# Binder contacts with a Methylosinus DUF1152 protein

The target is a DUF1152 domain-containing protein from Methylosinus.

Target sequence: MQIPFFRALEDSQRILIAGCGGGFDIVSGLPLHVFLRNAGKNVFLANLSFARVDLASRKKIGPAGRLVDLDSHMQGYFPERHLVDWLAARGCEPKVFAFEKTGVRPLRQSYEALVTLLKVDTIILVDGGTDSLMKGDEAALGTIEEDALSIAAVHQLEGVRKFLVCLGFGVDHYHGVCHHSFLENTAELIRSGGFLGCVSVSPGTPEGDALLDAVDYLNERQPNSKSIVANSITSAIRGGFGNRHDTERTRGTELFINALMALYWCYDLAAVVRGMGFYEAIAGSEKFHEVENAIRIHHAYAEKRDWKNLPL

Starting minibinder: TLEELASRLPSDIMAREFIRLVDRVSRKLGRAFTDDELYFIFVDFRSYYDDDVPEDDAVDTIVHYLE

A model of the two together, with the target as the first chain:
């Protein structure tokens, strides 16, 4: 049974997979990268970066973007650079495009430049986590600000198909993402036709094994900068279960590893934006602090939904 | 305020790390921060904590954005 998401991609030829909320989010897109490449598509990788990409690369893509390749300077925290090495080792094109955290307008301009350069017809934003689906009236929003930036910038692009994909249900609960609110928001998207299905990332598949291998690789190259999200997702894919802490940084918090963390949740991006209560307030922003302030103000004045546990 | 933001974090360990991060950025820029700038650092800290971004790298990046 093919899910609507993959049916929607049948005519896509030149696909950009981009990390939505930054950091390791592009790594959560690697199962899709493997799958779509094996289906004969041209697939490109981008990420919102927490690294000083302006120091690492002189190869600019618009006002906020840089090409990260084998020639890029590697110092400190730089998962995109290690991903370039991992791609090279697999015989893939060793390139990742990286964006600085700006406002929506400079990021949109940078995406426009990249779309033009690569002749992209389709963009898939990938969130490692689920806070990208928060609308602004939930009890808490997780770390939504980076996700909201990417969503708003990509939404403003013309002439491309646009999707949001979440991987890692429950992984950001401790940052204030309510499971009930995520599922309620998904139910609204089902009713509006904006939900495009779920699919598991399974071990023993080319797609699942690539993600497991990439996260192991990054853990070895950055042993002191391991992603809580990426390692929780791979633990779940391997059949991990329970309140598990694979790193010391999560001790004292709840991190419940479960099979739902291994699911991709796929959405039409325009439908997600229609539900996003703060979109208009951030749409014209120039600096990231304007995004932060607009979301903070919106949430402060919102009539908030209560935090609710699932009845399961 | 700094204390209000620190109290919103889920653990005492995170709260101490956030306060230390603010102190280091303040020393490097040679100034104190407004409530809006403290909130900027708070948002960035929460995101960087998930990836275990080293404090030195977090300082450098936040200084870059607040200059």
């Amino acid at each position: 049974m093919q899910i609507p998401f993959f049916r929607a991609l049948e005519d896509s030829q030149r696909i950009l997979i981009a990390g939505c909320g930054g950091g390791f989010d592009i790594v959560s897109g690697l199962p899709l990268h493997v799958f779509l490449r094996n289906a004969g598509k041209n697939v490109f990788l981008a990420n919102l970066s927490f690294a000083r990409v302006d120091l690492a690369s002189r190869k600019k893509i618009g006002p906020a973007g840089r090409l990260v390749d084998l020639d890029s300077h590697m110092q400190g925290y730089f998962p995109e650079r290690h991903l370039v090495d991992w791609l090279a080792a697999r015989g893939c094109e060793p390139k990742v495009f990286a964006f600085e955290k700006t406002g929506v307008r400079p990021l949109r301009q940078s995406y426009e430049a990249l779309v033009t350069l690569l002749k992209v017809d389709t963009i898939i934003l990938v969130d490692g986590g689920t806070d990208s689906l928060m609308k602004g009236d939930e009890a808490a929003l997780g770390t939504i600000e980076e996700d909201a930036l990417s969503i708003a910038a990509v939404h403003q692009l013309e002439g491309v198909r646009k999707f949001l994909v979440c991987l890692g249900f429950g992984v950001d609960h401790y940052h204030g993402v309510c499971h009930h609110s995520f599922l309620e928001n998904t139910a609204e998207l089902i009713r509006s036709g904006g939900f495009l299905g779920c699919v598991s990332v399974s071990p023993g598949t080319p797609e699942g094994d690539a993600l497991l291998d990439a996260v192991d690789y990054l853990n070895e190259r950055q042993p002191n900068s391991k992603s809580i999200v990426a390692n929780s997702i791979t633990s779940a894919i391997r059949g991990g279960f329970g309140n598990r802490h694979d790193t010391e940084r999560t001790r004292g918090t709840e991190l419940f590893i479960n099979a739902l963390m291994a699911l991709y949740w796929c959405y039409d991006l325009a439908a997600v934006v229609r539900g996003m209560g703060f979109y208009e307030a951030i749409a014209g922003s120039e600096k990231f602090h304007e995004v932060e302030n607009a979301i903070r103000i919106h949430h402060a004045y919102a009539e908030k939904r209560d935090w609710k546990n699932l009845p399961l | 305020t700094l204390e209000e933001l620190a109290s919103r974090l889920p653990s005492d360990i995170m709260a101490r790390e956030f306060i230390r991060l603010v102190d280091r950025v303040s020393r490097k820029l040679g100034r104190a921060f407004t409530d809006d700038e403290l909130y900027f650092i708070f948002v960035d800290f929460r995101s960087y904590y998930d990836d275990d971004v080293p404090e030195d790298d977090a300082v450098d990046t936040i200084v870059h954005y607040l200059e």

All structures and binding effects here are model predictions, and experiments might show something different.

## Along the binder's third helix and its neighbour

The first candidate carries Y39→H in the binder's third helix, where the tyrosine lies against the target's E292 and R296. It is predicted to bind better than the starting design and becomes the best design so far. The histidine keeps the contact with R296 and leaves E292, as does the binder's neighbouring F40. A compact polar ring may be easier to accommodate beside these charged side chains.

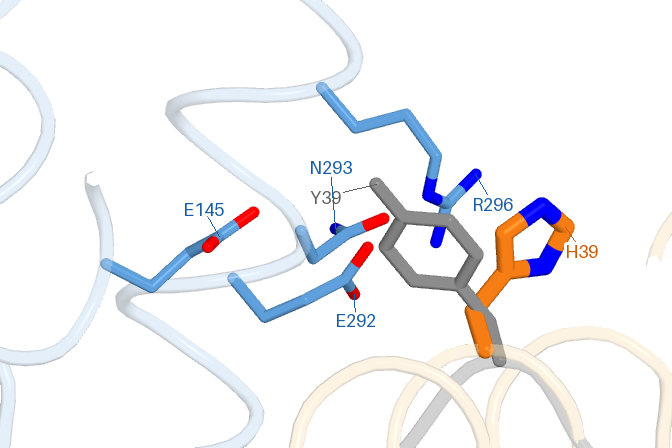
Y39→H beside the target's E292 and R296, with the old side chain in gray, the new one in orange and target residues in blue. In every panel, a dashed line is a polar contact in that particular model; the discussion ignores those that don't recur across predictions.

Further along the helix, Y49→W replaces a tyrosine that rests on the target's R249 and forms hydrogen bonds with it involving the backbone. Predicted binding is about the same, and the change is not kept. Tryptophan still lies against R249 and bonds to its backbone, so either aromatic ring seems able to cover this arginine.

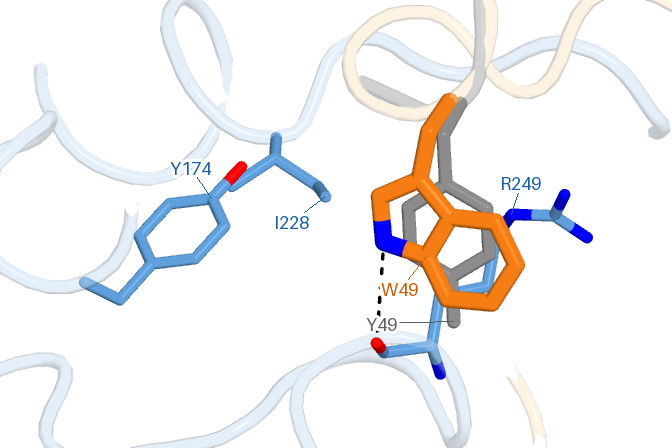
Y49→W near the target's Y174, I228 and R249.

The next candidate combines R46→K, Y48→A and H64→K. The binder's R46 hydrogen-bonds to the backbone of the target's G142 and H175 and touches T143. Y48 lies on the target's F50, while H64, in the fourth helix, touches and hydrogen-bonds to the target's R52.

This candidate is predicted to bind about as well as the best design so far and is set aside. K46 merely rests against H175, and A48 hardly reaches F50. K64 forms salt bridges with the target's D54 and E100 but brings its positive charge close to R52. Gains and losses may cancel, though the individual effects cannot be separated.

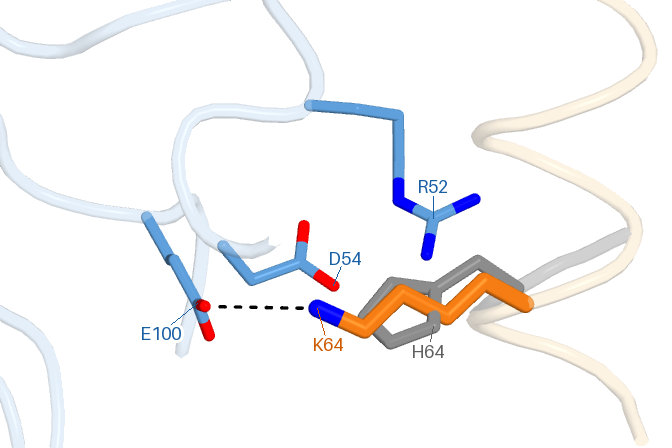
H64→K among the target's R52, D54 and E100.

F40→L changes a third-helix residue whose ring sits against the target's F288 and H289. The candidate is predicted to bind better, so L40 is carried forward with H39. Leucine keeps both neighbours and also reaches the target's E292. A smaller side chain may settle against this helical surface more easily than the rigid phenyl ring.

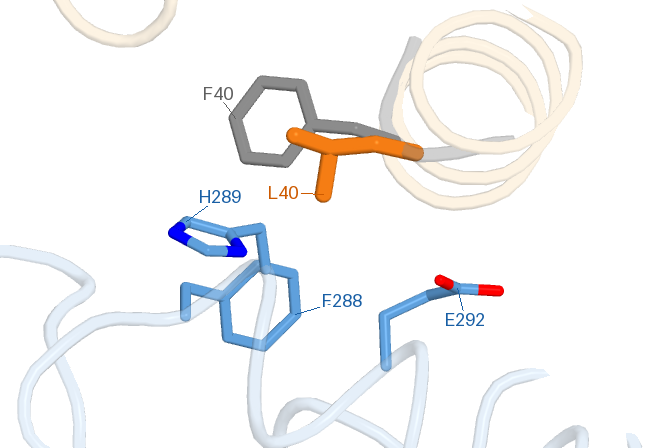
F40→L against the target's F288, H289 and E292.

## Around the target's F24 and R249

At the end of the binder's third helix, D51→Q replaces an aspartate that touches the target's F24 and Y77 and hydrogen-bonds to Y77. The prediction shows no clear difference in binding, and aspartate stays. Glutamine lies against the target's G22, G23 and F50, bonds to the F24 backbone and uses its own backbone to bond to Y77. It appears to trade one workable polar arrangement for another, which suggests that the negative charge is dispensable.

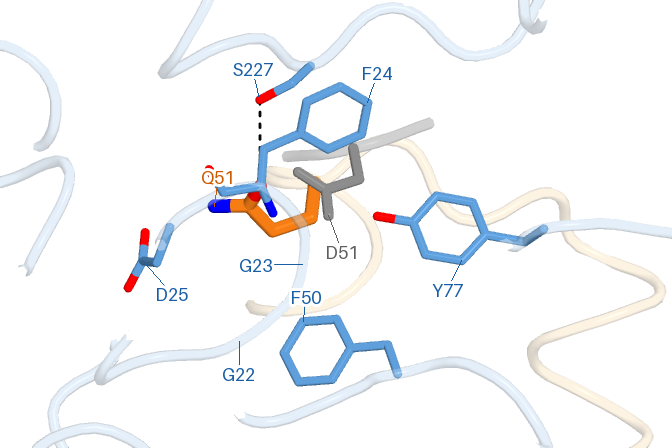
D51→Q near the target's G22, G23, F24, F50 and Y77.

M14→R alters the binder's second helix, where methionine only grazes the target's R249. This candidate is predicted to bind much as before and is not adopted. The arginine just brushes the target's H175 and R249, so the position is probably too peripheral for the added charge to matter.

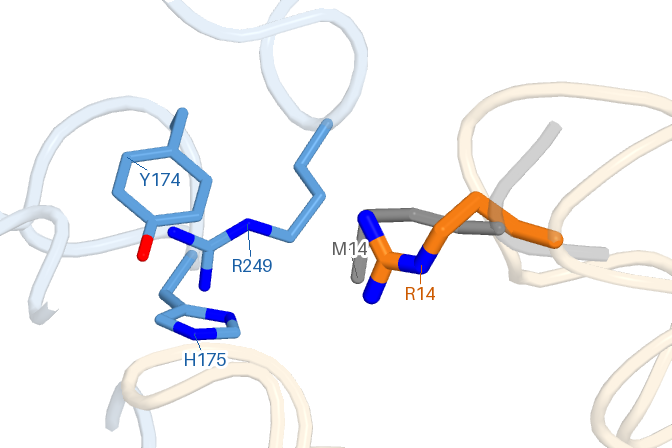
M14→R near the target's Y174, H175 and R249.

In the loop after the third helix comes D52→Y. The binder's aspartate touches the target's N224, S225 and R249, forms a salt bridge with R249 and bonds through its own backbone to S225. Predicted binding is essentially unchanged, and D52 remains. Tyrosine preserves the backbone bond, lies against the target's S225, I228, T247 and R249, and hydrogen-bonds to T247. The lost salt bridge may be unimportant, or it may be offset, since the binder's E17 now pairs with R249.

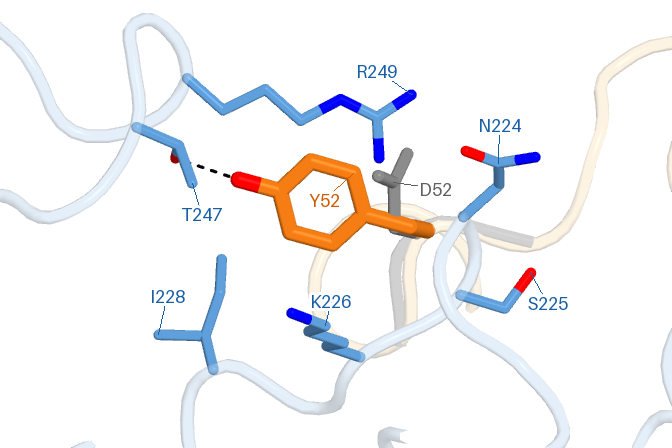
D52→Y among the target's N224, S225, I228, T247 and R249.

## Facing the target helix from F288 to R296

V43→P falls in the middle of the binder's third helix, where valine nestles against the target's E145, F288 and E292. The candidate is predicted to bind worse and is dropped. Proline retains the glutamate contacts but loses F288. The binder's L40 also leaves F288, and its R46 leaves the target's T143. Proline cannot donate a helical backbone hydrogen bond, so it plausibly distorts the helix that positions all these side chains.

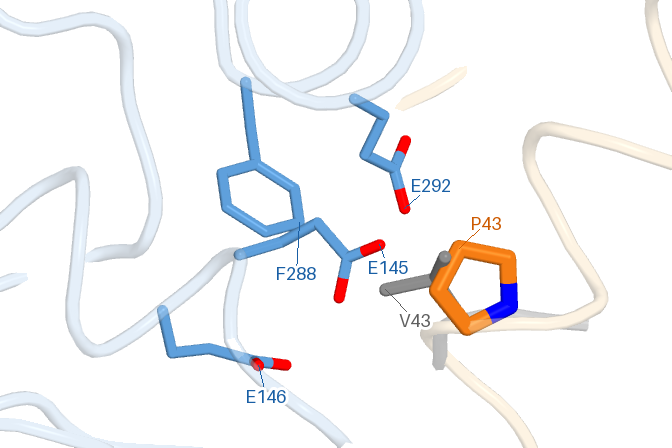
V43→P near the target's E145, E146, F288 and E292.

One turn earlier, L40→T replaces the leucine that touches the target's F288, H289 and E292. Binding is predicted to be about level with the best design so far, which keeps its leucine. Of those neighbours, threonine contacts only H289. Leucine's earlier advantage may therefore owe more to removing the bulky ring than to reaching E292.

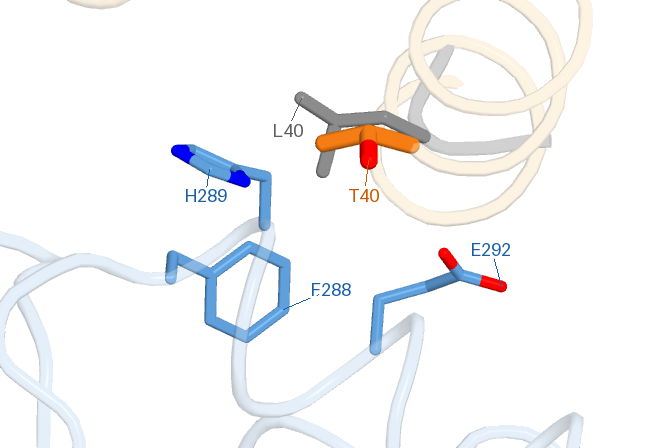
L40→T beside the target's F288, H289 and E292.

H39→I exchanges the histidine resting on the target's R296 for a branched hydrocarbon side chain. This candidate is predicted to bind far worse, and H39 is retained. Isoleucine touches both E292 and R296, as the original tyrosine did. Placing a wholly nonpolar group against these charges may shield them from water without offering a hydrogen bond in return, although the contacts alone do not explain so large a loss.

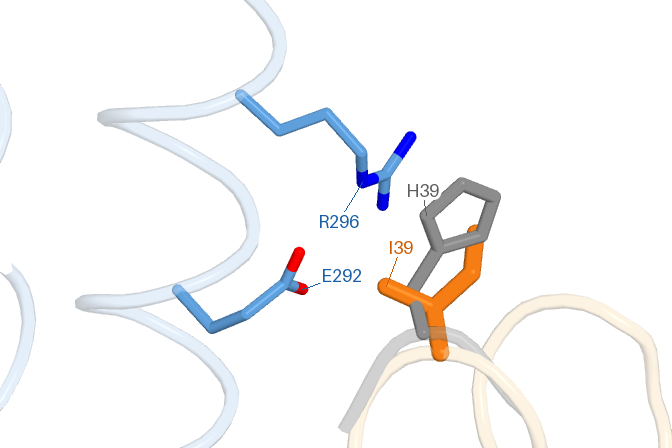
H39→I beside the target's E292 and R296.

Near the start of the same binder helix, D36→S replaces an aspartate that forms a salt bridge with the target's R296. The candidate is predicted to bind about equally well and is not carried forward. Serine makes only glancing contact with the target's E292, N293 and R296. The salt bridge seems to contribute little, perhaps because water competes for both partners.

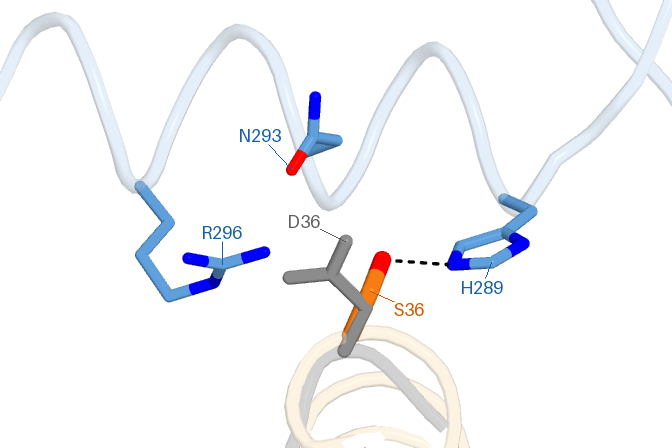
D36→S near the target's H289, N293 and R296.

## The binder's loop and the helices on either side

V53→L lengthens a binder loop residue that leans on the target's Y77. No real shift in binding is predicted, so valine stays. Leucine leans on the same ring and finds no new partner, suggesting that valine already supplies what this contact needs.

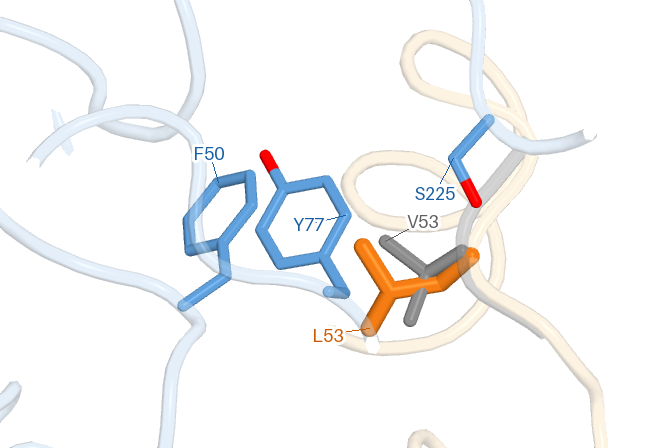
V53→L near the target's F50, Y77 and S225.

Y49→W returns, this time in the design containing L40, where the tyrosine still rests on and hydrogen-bonds with the target's R249. Once again the candidate is predicted to bind about the same and is set aside. Tryptophan reproduces those contacts, while the binder's adjacent D50 loses its packing against the target's H175 and its backbone bond to R249. By itself, the larger ring appears to offer no advantage.

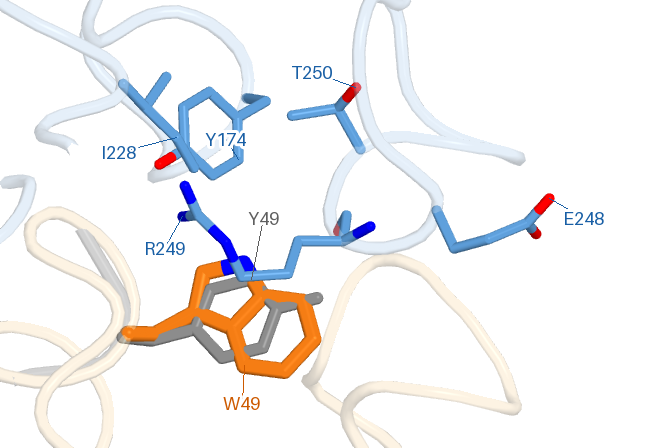
Y49→W near the target's Y174, I228, E248, R249 and T250.

Another candidate joins Y48→F, D51→Y and H64→V. Beforehand, the binder's Y48 lies on the target's F50, D51 touches the target's F24 and hydrogen-bonds to Y77, and H64 hydrogen-bonds to the target's R52. The combination is predicted to bind far worse, and none of it is kept.

F48 still lies on F50, and V64 touches R52 without a hydrogen bond. Y51 leaves Y77, presses against the target's G22, G23, F24, F50 and V229, and bonds to D25. The binder's Y49 and D50 lose the bonds from their backbones to the target's R249. A large ring at 51 may displace the end of the helix, and the loss of polarity at 64 could also hurt, but neither change is tested alone.

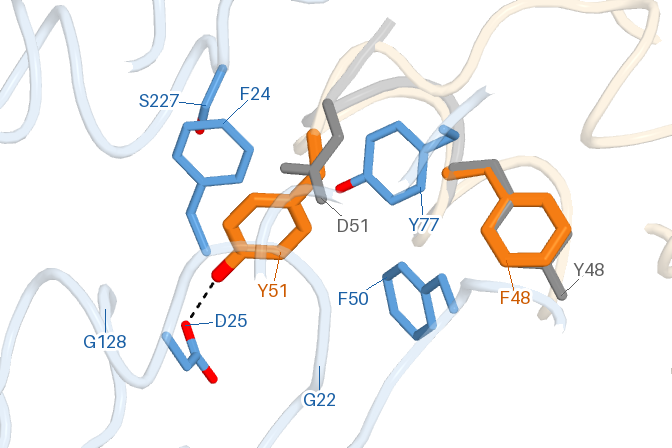
D51→Y and Y48→F near the target's G22, F24, D25, F50 and Y77.

Near the end of the binder's fourth helix, Y65→H replaces a tyrosine that now only skims the target's E100 and K101. Predicted binding holds steady, and the tyrosine is retained. Histidine is likewise barely within reach of K101, so neither ring seems to contribute much.

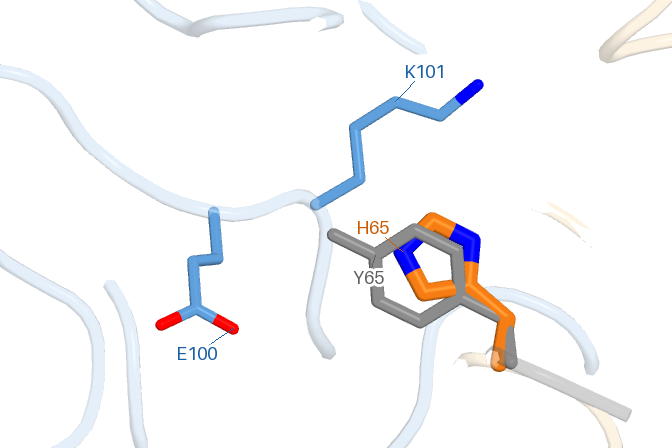
Y65→H near the target's E100 and K101.

Y48→F, Y49→W and D52→G come together in the next candidate. The binder's Y48 covers the target's F50, and Y49 rests on the target's R249. D52 forms a salt bridge with that arginine, touches the target's N224 and S225, and bonds through its backbone to S225. This candidate is predicted to bind better, and all three changes are kept.

F48 stays on F50 and W49 on R249, while G52 retains only the backbone bond to S225. The binder's D51 gives up its hydrogen bond to the target's Y77, gains contact with G23 and F50, and bonds to the F24 backbone. Glycine's flexibility may let this turn settle more comfortably. However, similar D51 contacts appear in the H39→I candidate, so they cannot explain the gain alone. Because Y49→W is neutral by itself and the other changes are never isolated, the credit belongs to the combination.

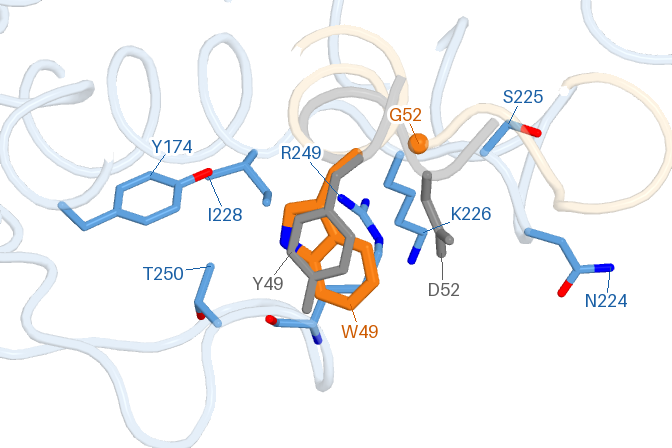
D52→G and Y49→W near the target's N224, S225, I228 and R249.

## The whole interface

That last candidate is the best design overall. It carries Y39→H, F40→L, Y48→F, Y49→W and D52→G, and is predicted to bind far better than the starting design, with a confidently modelled interface.

Final minibinder: TLEELASRLPSDIMAREFIRLVDRVSRKLGRAFTDDELHLIFVDFRSFWDDGVPEDDAVDTIVHYLE

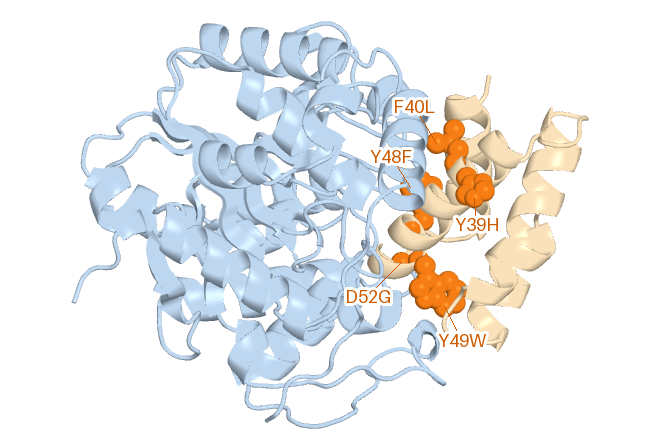
The final complex, with the target in pale blue, the binder in pale orange and side chains that differ from the start as orange spheres.

The predictions favor a binder whose third helix carries most of the interface. They prefer histidine at 39 against the target's R296, a modest side chain such as leucine at 40 beside F288 and H289, and valine over proline at 43. Aromatic rings at 48 and 49 cover the target's F50 and R249, with phenylalanine and tryptophan favored when accompanied by glycine at 52. Position 51 accepts aspartate or glutamine near the target's F24.

Polar contacts complete the modelled interface. The binder's D44 pairs with the target's K101, R46 bonds to the G142 and H175 backbone, S47 bonds to E146, and D50 bonds to Y174 and H175, though none of these is tested alone. Binder positions 14, 36, 53 and 65 tolerate the changes tried, and the salt bridges from 36 and 52 appear dispensable.

The predictions argue against isoleucine at 39, proline at 43, and the combination of tyrosine at 51 with valine at 64 and phenylalanine at 48. On this target they seem to favor side chains that fit their surroundings over those that simply touch more of the surface.